# Substitutions in a minibinder against glycine cleavage system H protein

The starting design was an 82-residue minibinder that laid two helices against glycine cleavage system H protein. All structures and effects described here were obtained by computation, and none by experiment.

Target sequence: MSLPKDLLYTEEHEWVKADDGSYVIGITDFAQDQLGDIVFVELPEVGDTVTKGDSIGSIESVKTVSDFYAPVTGKVVAVNETLEDEPELINSNPYDTGWILKLEEVEEADVKALLSSDDYEKVLD

Starting design: MSRRERIEAELERYKYRLGKAVRRVARRIKRRIKIRLKREARREGWSKAEFKRRFRKEERKVNAELTKVFIRLVAAEARALA

The two are predicted to dock like this:
Amino acid sequence: MSLPKDLLYTEEHEWVKADDGSYVIGITDFAQDQLGDIVFVELPEVGDTVTKGDSIGSIESVKTVSDFYAPVTGKVVAVNETLEDEPELINSNPYDTGWILKLEEVEEADVKALLSSDDYEKVLD
Amino acid sequence: MSRRERIEAELERYKYRLGKAVRRVARRIKRRIKIRLKREARREGWSKAEFKRRFRKEERKVNAELTKVFIRLVAAEARALA
């Protein structure tokens, strides 16, 4: 199955989309499928500064709890508050309505270290 | 639509409704916990960071317990639909 080609990825199954000075972040279709039905999400707060690799939240499913790691260093400018009531959007639409947070003031070196869709596909092999 | 597909669709509708109810209950419980922890934070002199860490710990306990309830009720509904 092809991955969105316009996104960047981590080995921890996060995706990153550049959006005019901000970066939108979520988990991949592979990650949501492995988790199963998502019941709760824990999100960071708007205004938090996050560092690449830090645990910044969690996703709890019927199977397991998974930490959510910052793919890049930056400042949280938005969180998807709809996920408080409809966490299953991560299961049904992980690359669109299932987005999780937005960062700004992102360290560009961290973006350069992200995986292309082709490189991420190799992680899934 | 096959019988299996109809049962699965009905179970998905049930999960959606149950999930909303479970999350509403979770919010009520978490609100009461927050009030208690704010009182403790004042008494014990916790920083904002310490309060946040302790509240997050309590959130995870609530979520875990209500996820168990969700799983049990979904399983019971699945058996009823079979």

The interface centred on the target's F40, a strand residue surrounded by V22, R23 and A26 from binder helix 1 and by N63 and L66 from helix 2. Nearby, the binder's F70 and I71 covered a hydrophobic patch formed by target V39 and V62. Around this core, acidic target residues paired with binder lysines and arginines. Each design below carried one substitution in the parent sequence, meaning the best sequence up to that point.

1. There was reason to expect that T67I made binding much weaker. In helix 2, T67 had formed a hydrogen bond with the target's E60, which isoleucine cannot do. The design could not be placed reliably on the target, however, so the cause remained uncertain. The parent sequence was kept.

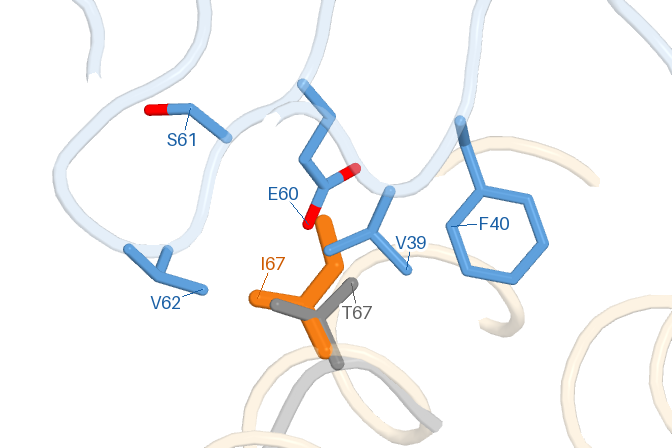
T67I laid onto the parent's pose, with the old side chain gray, the new one orange and target V39, F40, E60, S61 and V62 blue. Here and below, any dashes link polar atoms that lie close in one sampled model; a bond that most other predictions lack is treated as absent in the text.

2. Following N63D, the modelled complex showed severely impaired binding. N63 in helix 2 had rested against target F40, whereas the aspartate design found no dependable position. A new negative charge near target E42 and E60 was probably unfavorable, and asparagine stayed.

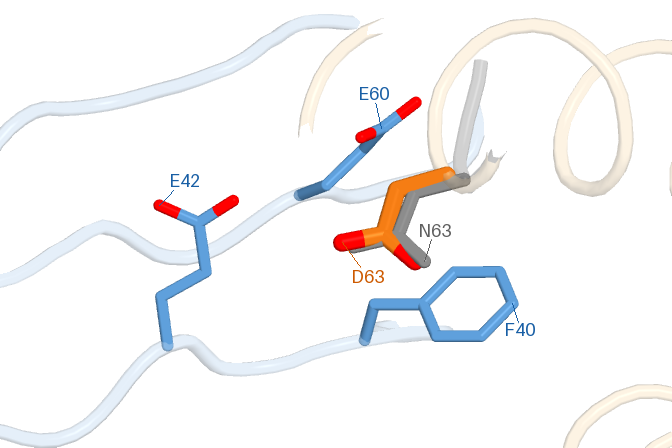
N63D overlaid on the parent's pose beside target F40, E42 and E60.

3. When R27E was introduced, the prediction was far looser binding. R27 in helix 1 had formed a salt bridge with target D85. Glutamate presumably turned that attraction into repulsion, although no trustworthy arrangement emerged to confirm this. The substitution was dropped.

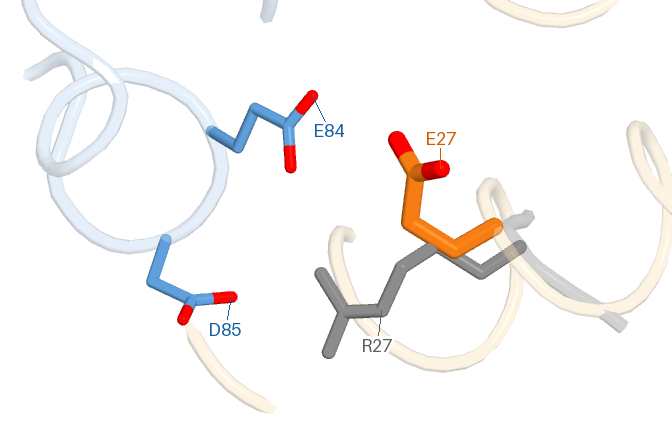
R27E overlaid on the parent's pose beside target E84 and D85.

4. In terms of predicted binding, F70Y made the binder superior to the parent sequence, and it was carried forward. Both rings lay against target V39 and V62 from helix 2, so the contacts did not explain the gain. Tyrosine's hydroxyl may have suited the polar border of this patch.

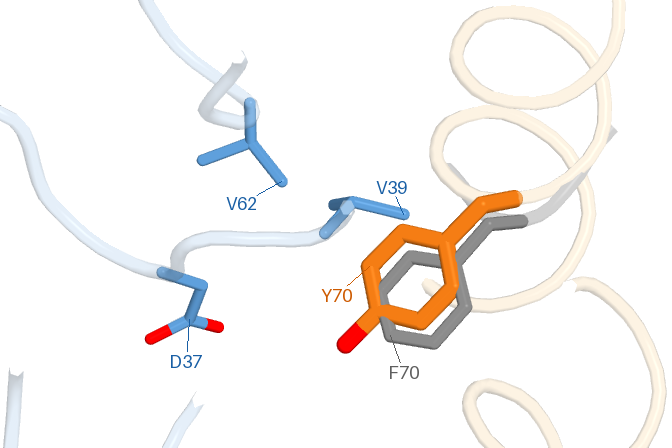
F70Y with target D37, V39 and V62.

5. The A26G design came out far behind the parent sequence in the calculation and was set aside. A26 in helix 1 had touched target F40, and with glycine no binding position was well defined. Losing the methyl group and loosening the helix may have been more than this parent could absorb.

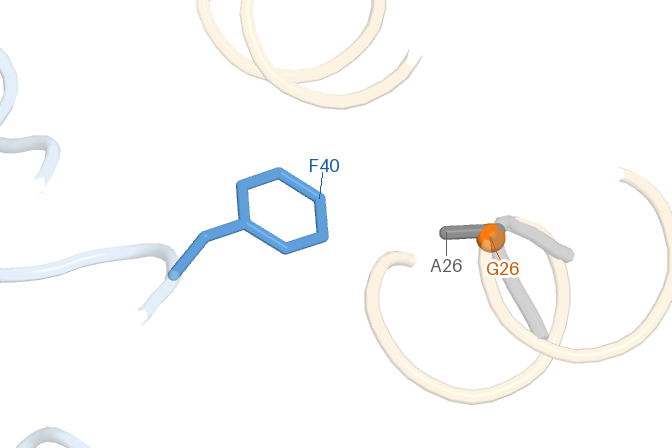
A26G overlaid on the parent's pose beside target F40.

6. On this prediction, R23V would make binding much weaker. From helix 1, R23 had hydrogen-bonded to the target backbone at V39 and D85, lain against F40, D85 and P87, and paired with E88. Valine is too short and nonpolar to do all this, which probably explained why the design lacked a credible placement. Arginine was retained.

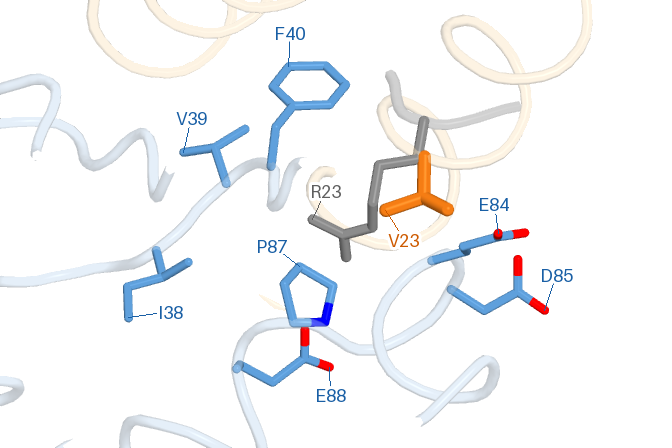
R23V overlaid on the parent's pose among target V39, F40, D85, P87 and E88.

7. T67I was made again, now alongside Y70, and there was reason to expect much stronger binding. Isoleucine gave up the hydrogen bond to target E60 but packed against V39, F40 and E60, plausibly enlarging the hydrophobic core. The binder's N63 now touched and hydrogen-bonded to target E60, while its Y16 met target E86. Only F70Y distinguished this from design 1, so the effect depended on the surrounding sequence. This design became the parent.

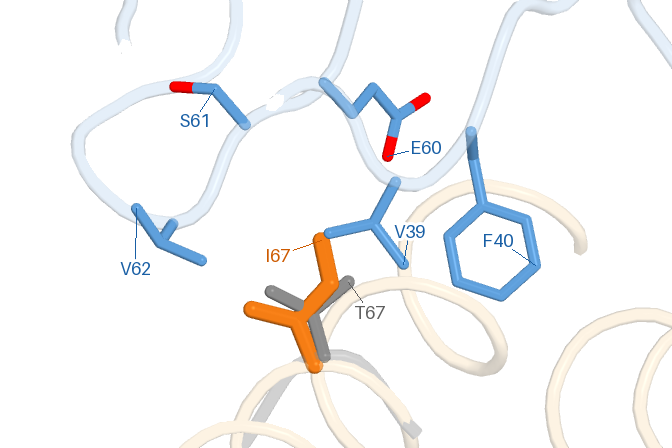
T67I with target V39, F40, E60, S61 and V62.

8. Following E59K, the complex showed improved binding in the model. E59 in helix 2 had held a negative charge close to the target's E42. Lysine lay against that glutamate and formed a salt bridge with it, so the gain likely came from exchanging repulsion for attraction. Binder Y16 also acquired a hydrogen bond to target E86. K59 joined I67 and Y70 in the parent sequence.

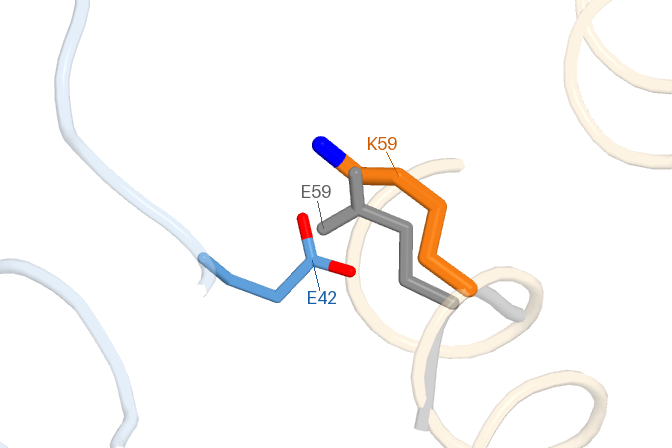
E59K with target E42.

9. Introducing K15R left predicted binding steady. K15 in helix 1 had formed a salt bridge with D37 in a target loop, whereas arginine only grazed it, and binder Y16 lost its hydrogen bond to target E86. Neither interaction seemed essential, and the parent was unchanged.

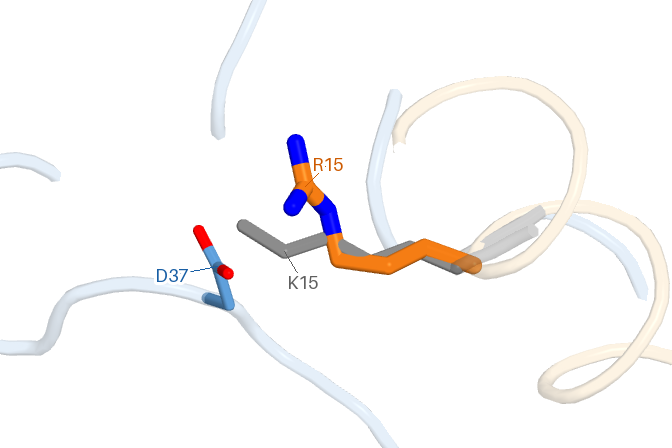
K15R with target D37.

10. L66P made the binder far inferior to the parent sequence in computed binding and was rejected. L66 had packed against target F40, and the proline design could not be positioned with confidence. Proline lacks the backbone amide hydrogen that a helix needs, so it probably distorted helix 2 at the centre of the interface.

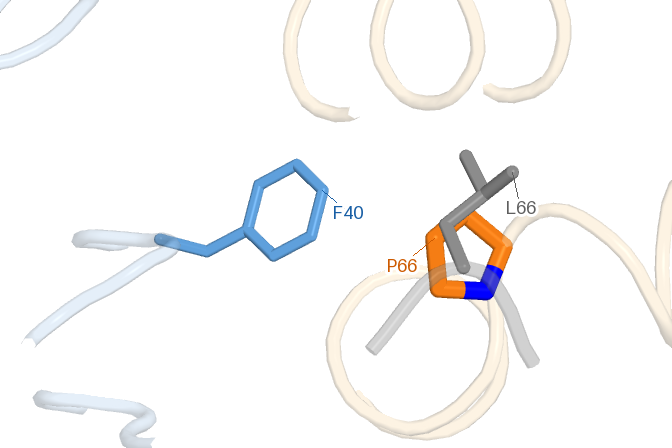
L66P overlaid on the parent's pose beside target F40.

11. The V22I design was expected to come out level with the parent sequence. Either side chain reached target F40 from helix 1, and binder R27 gained a contact with target E84. The extra carbon apparently added little, so valine stayed.

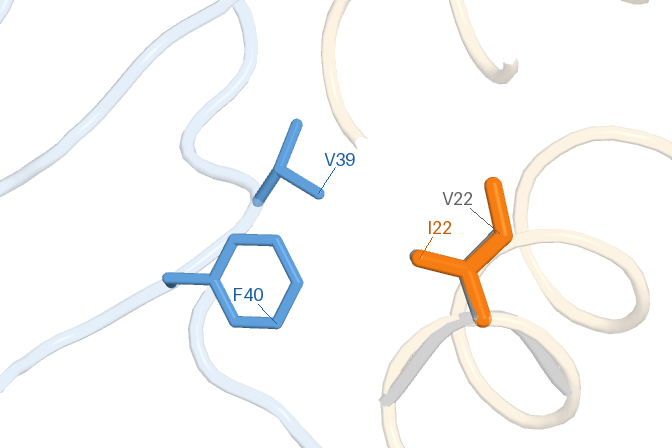
V22I with target V39 and F40.

12. On this prediction, R56G would make binding essentially no different. R56 in helix 2 had hydrogen-bonded to S55 in a target loop, while glycine made no lasting contact. That peripheral bond appeared dispensable, but removing it brought no advantage and the parent was kept.

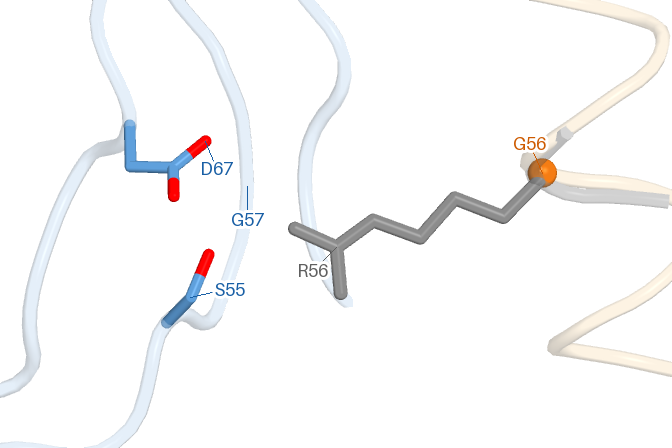
R56G with target S55, G57 and D67.

13. There was reason to expect that Y16R made binding neither stronger nor weaker. Y16 in helix 1 had packed against target E86 and hydrogen-bonded to it, whereas arginine merely brushed target E88. Binder K20 lost its salt bridge to target E86, and binder R27 gained contact with target E84. This edge of the interface seemed adaptable, and tyrosine remained.

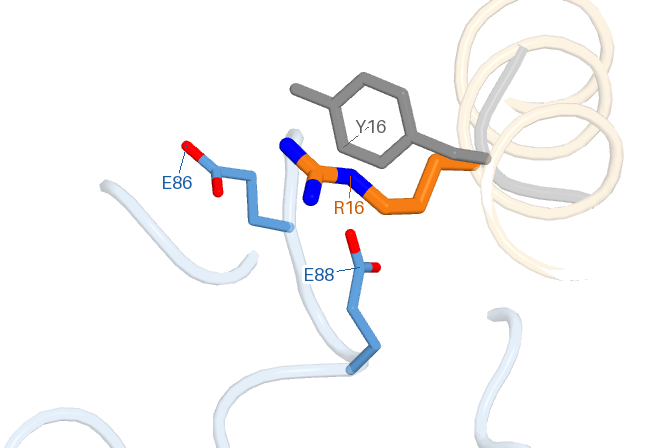
Y16R with target E86 and E88.

14. Following I71V, the modelled complex showed about the same binding. Valine in helix 2 still rested on target V62, as isoleucine had, suggesting that the smaller hydrophobic group sufficed. The substitution was not carried forward.

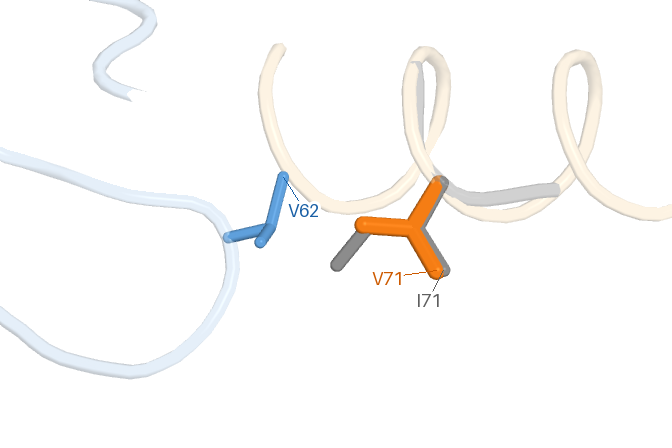
I71V with target V62.

15. When A26G was introduced into the current parent, predicted binding held steady. Glycine lost alanine's contact with target F40, while binder R27 gained one with target E84. Unlike design 5, this sequence contained I67 and K59, which may have secured the interface enough to tolerate the loss. Alanine was nevertheless retained.

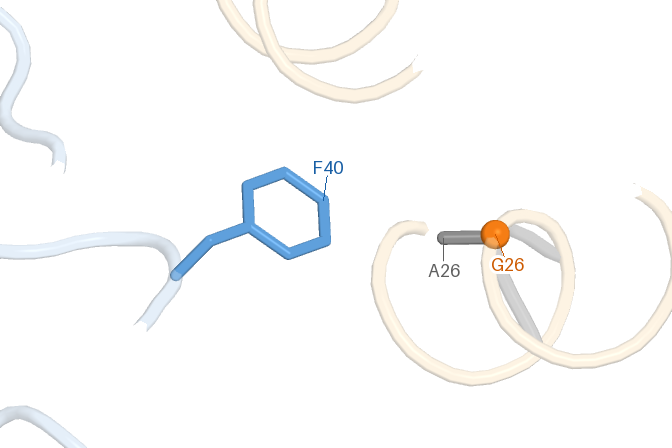
A26G with target F40.

16. In terms of computed binding, R27A left the binder on par with the parent sequence, which was kept. Alanine made no persistent target contact, so the salt bridge to D85 disappeared, as did the packing of binder R23 against that residue. Design 3 may therefore have suffered mainly from its added negative charge, although it also had a different parent.

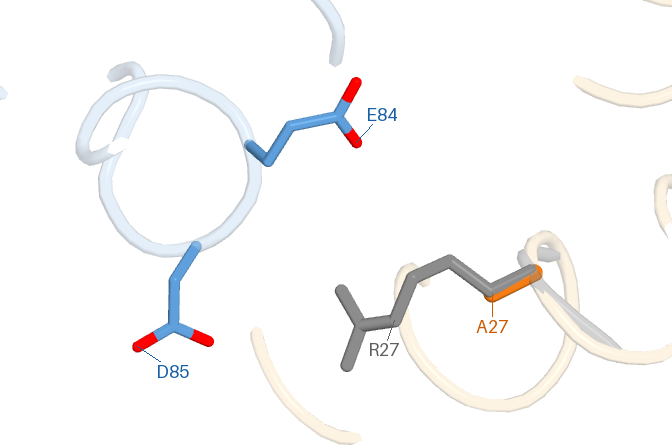
R27A with target E84 and D85.

17. The R23M design was predicted to fall far behind the parent sequence and was discarded. Methionine preserved the packing against target F40, D85 and P87 but lost the backbone hydrogen bonds and the salt bridge to E88. Binder Y16 and K20 both let go of target E86, with K20 turning to target E88 and the backbone of D85. Together with R23V, this suggested that the position needed arginine's polar tip as well as its length.

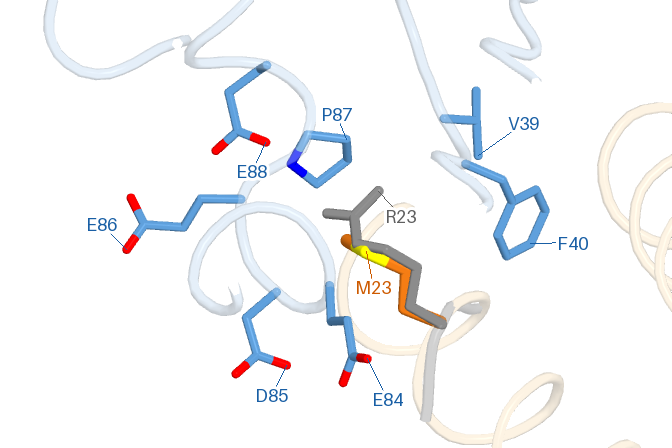
R23M with target V39, F40, D85, E86, P87 and E88.

18. On this prediction, K30H would leave binding much as it was. K30 in helix 1 had formed a salt bridge with target E42, whereas histidine made no stable contact. Binder R56 and R60 paired with E42 instead, perhaps compensating. Binder Y16 and K20 lost their polar links to target E86, and binder R23 its packing against target D85. Lysine stayed.

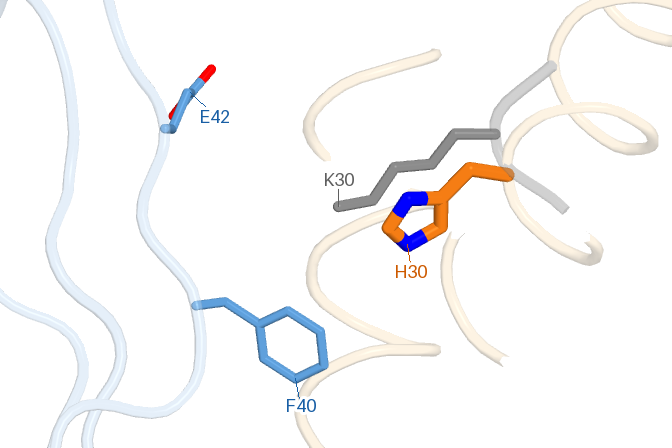
K30H with target F40 and E42.

The best sequence overall was design 8, which combined E59K, T67I and F70Y. It was predicted to bind far better than the starting design, and its interface was modelled with confidence.

Final design: MSRRERIEAELERYKYRLGKAVRRVARRIKRRIKIRLKREARREGWSKAEFKRRFRKEKRKVNAELIKVYIRLVAAEARALA

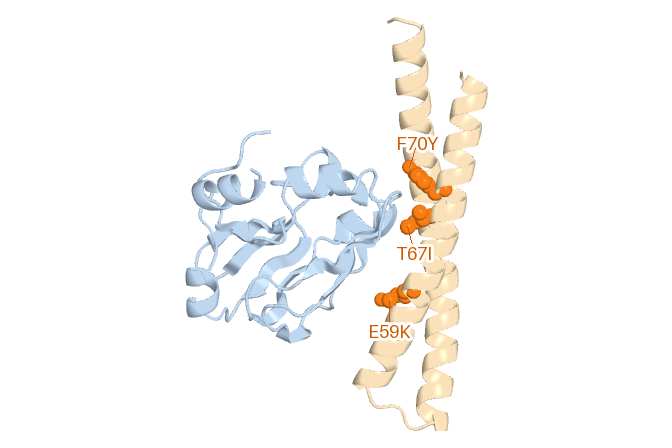
The final complex, with the target pale blue, the binder pale orange and the side chains that differ from the start as orange spheres.

The predictions favored a binder that covered the target's V39, F40 and V62 with hydrophobic side chains on intact helices. Binder L66, I67 and Y70 supplied much of this cover, although isoleucine at 67 helped only once tyrosine was present at 70. Positions 22 and 71 accepted either valine or isoleucine, and alanine was safer than glycine at 26. Among the binder's polar residues, the predictions favored arginine at 23 to reach the target backbone and E88, neutral asparagine at 63, and lysine at 59 opposite target E42. Binder positions 15, 16, 27, 30 and 56 each tolerated the loss of a polar contact in the final sequence. The features to avoid were acidic side chains at 27, 59 or 63 facing this acidic target, a purely hydrophobic replacement for R23, and proline at 66.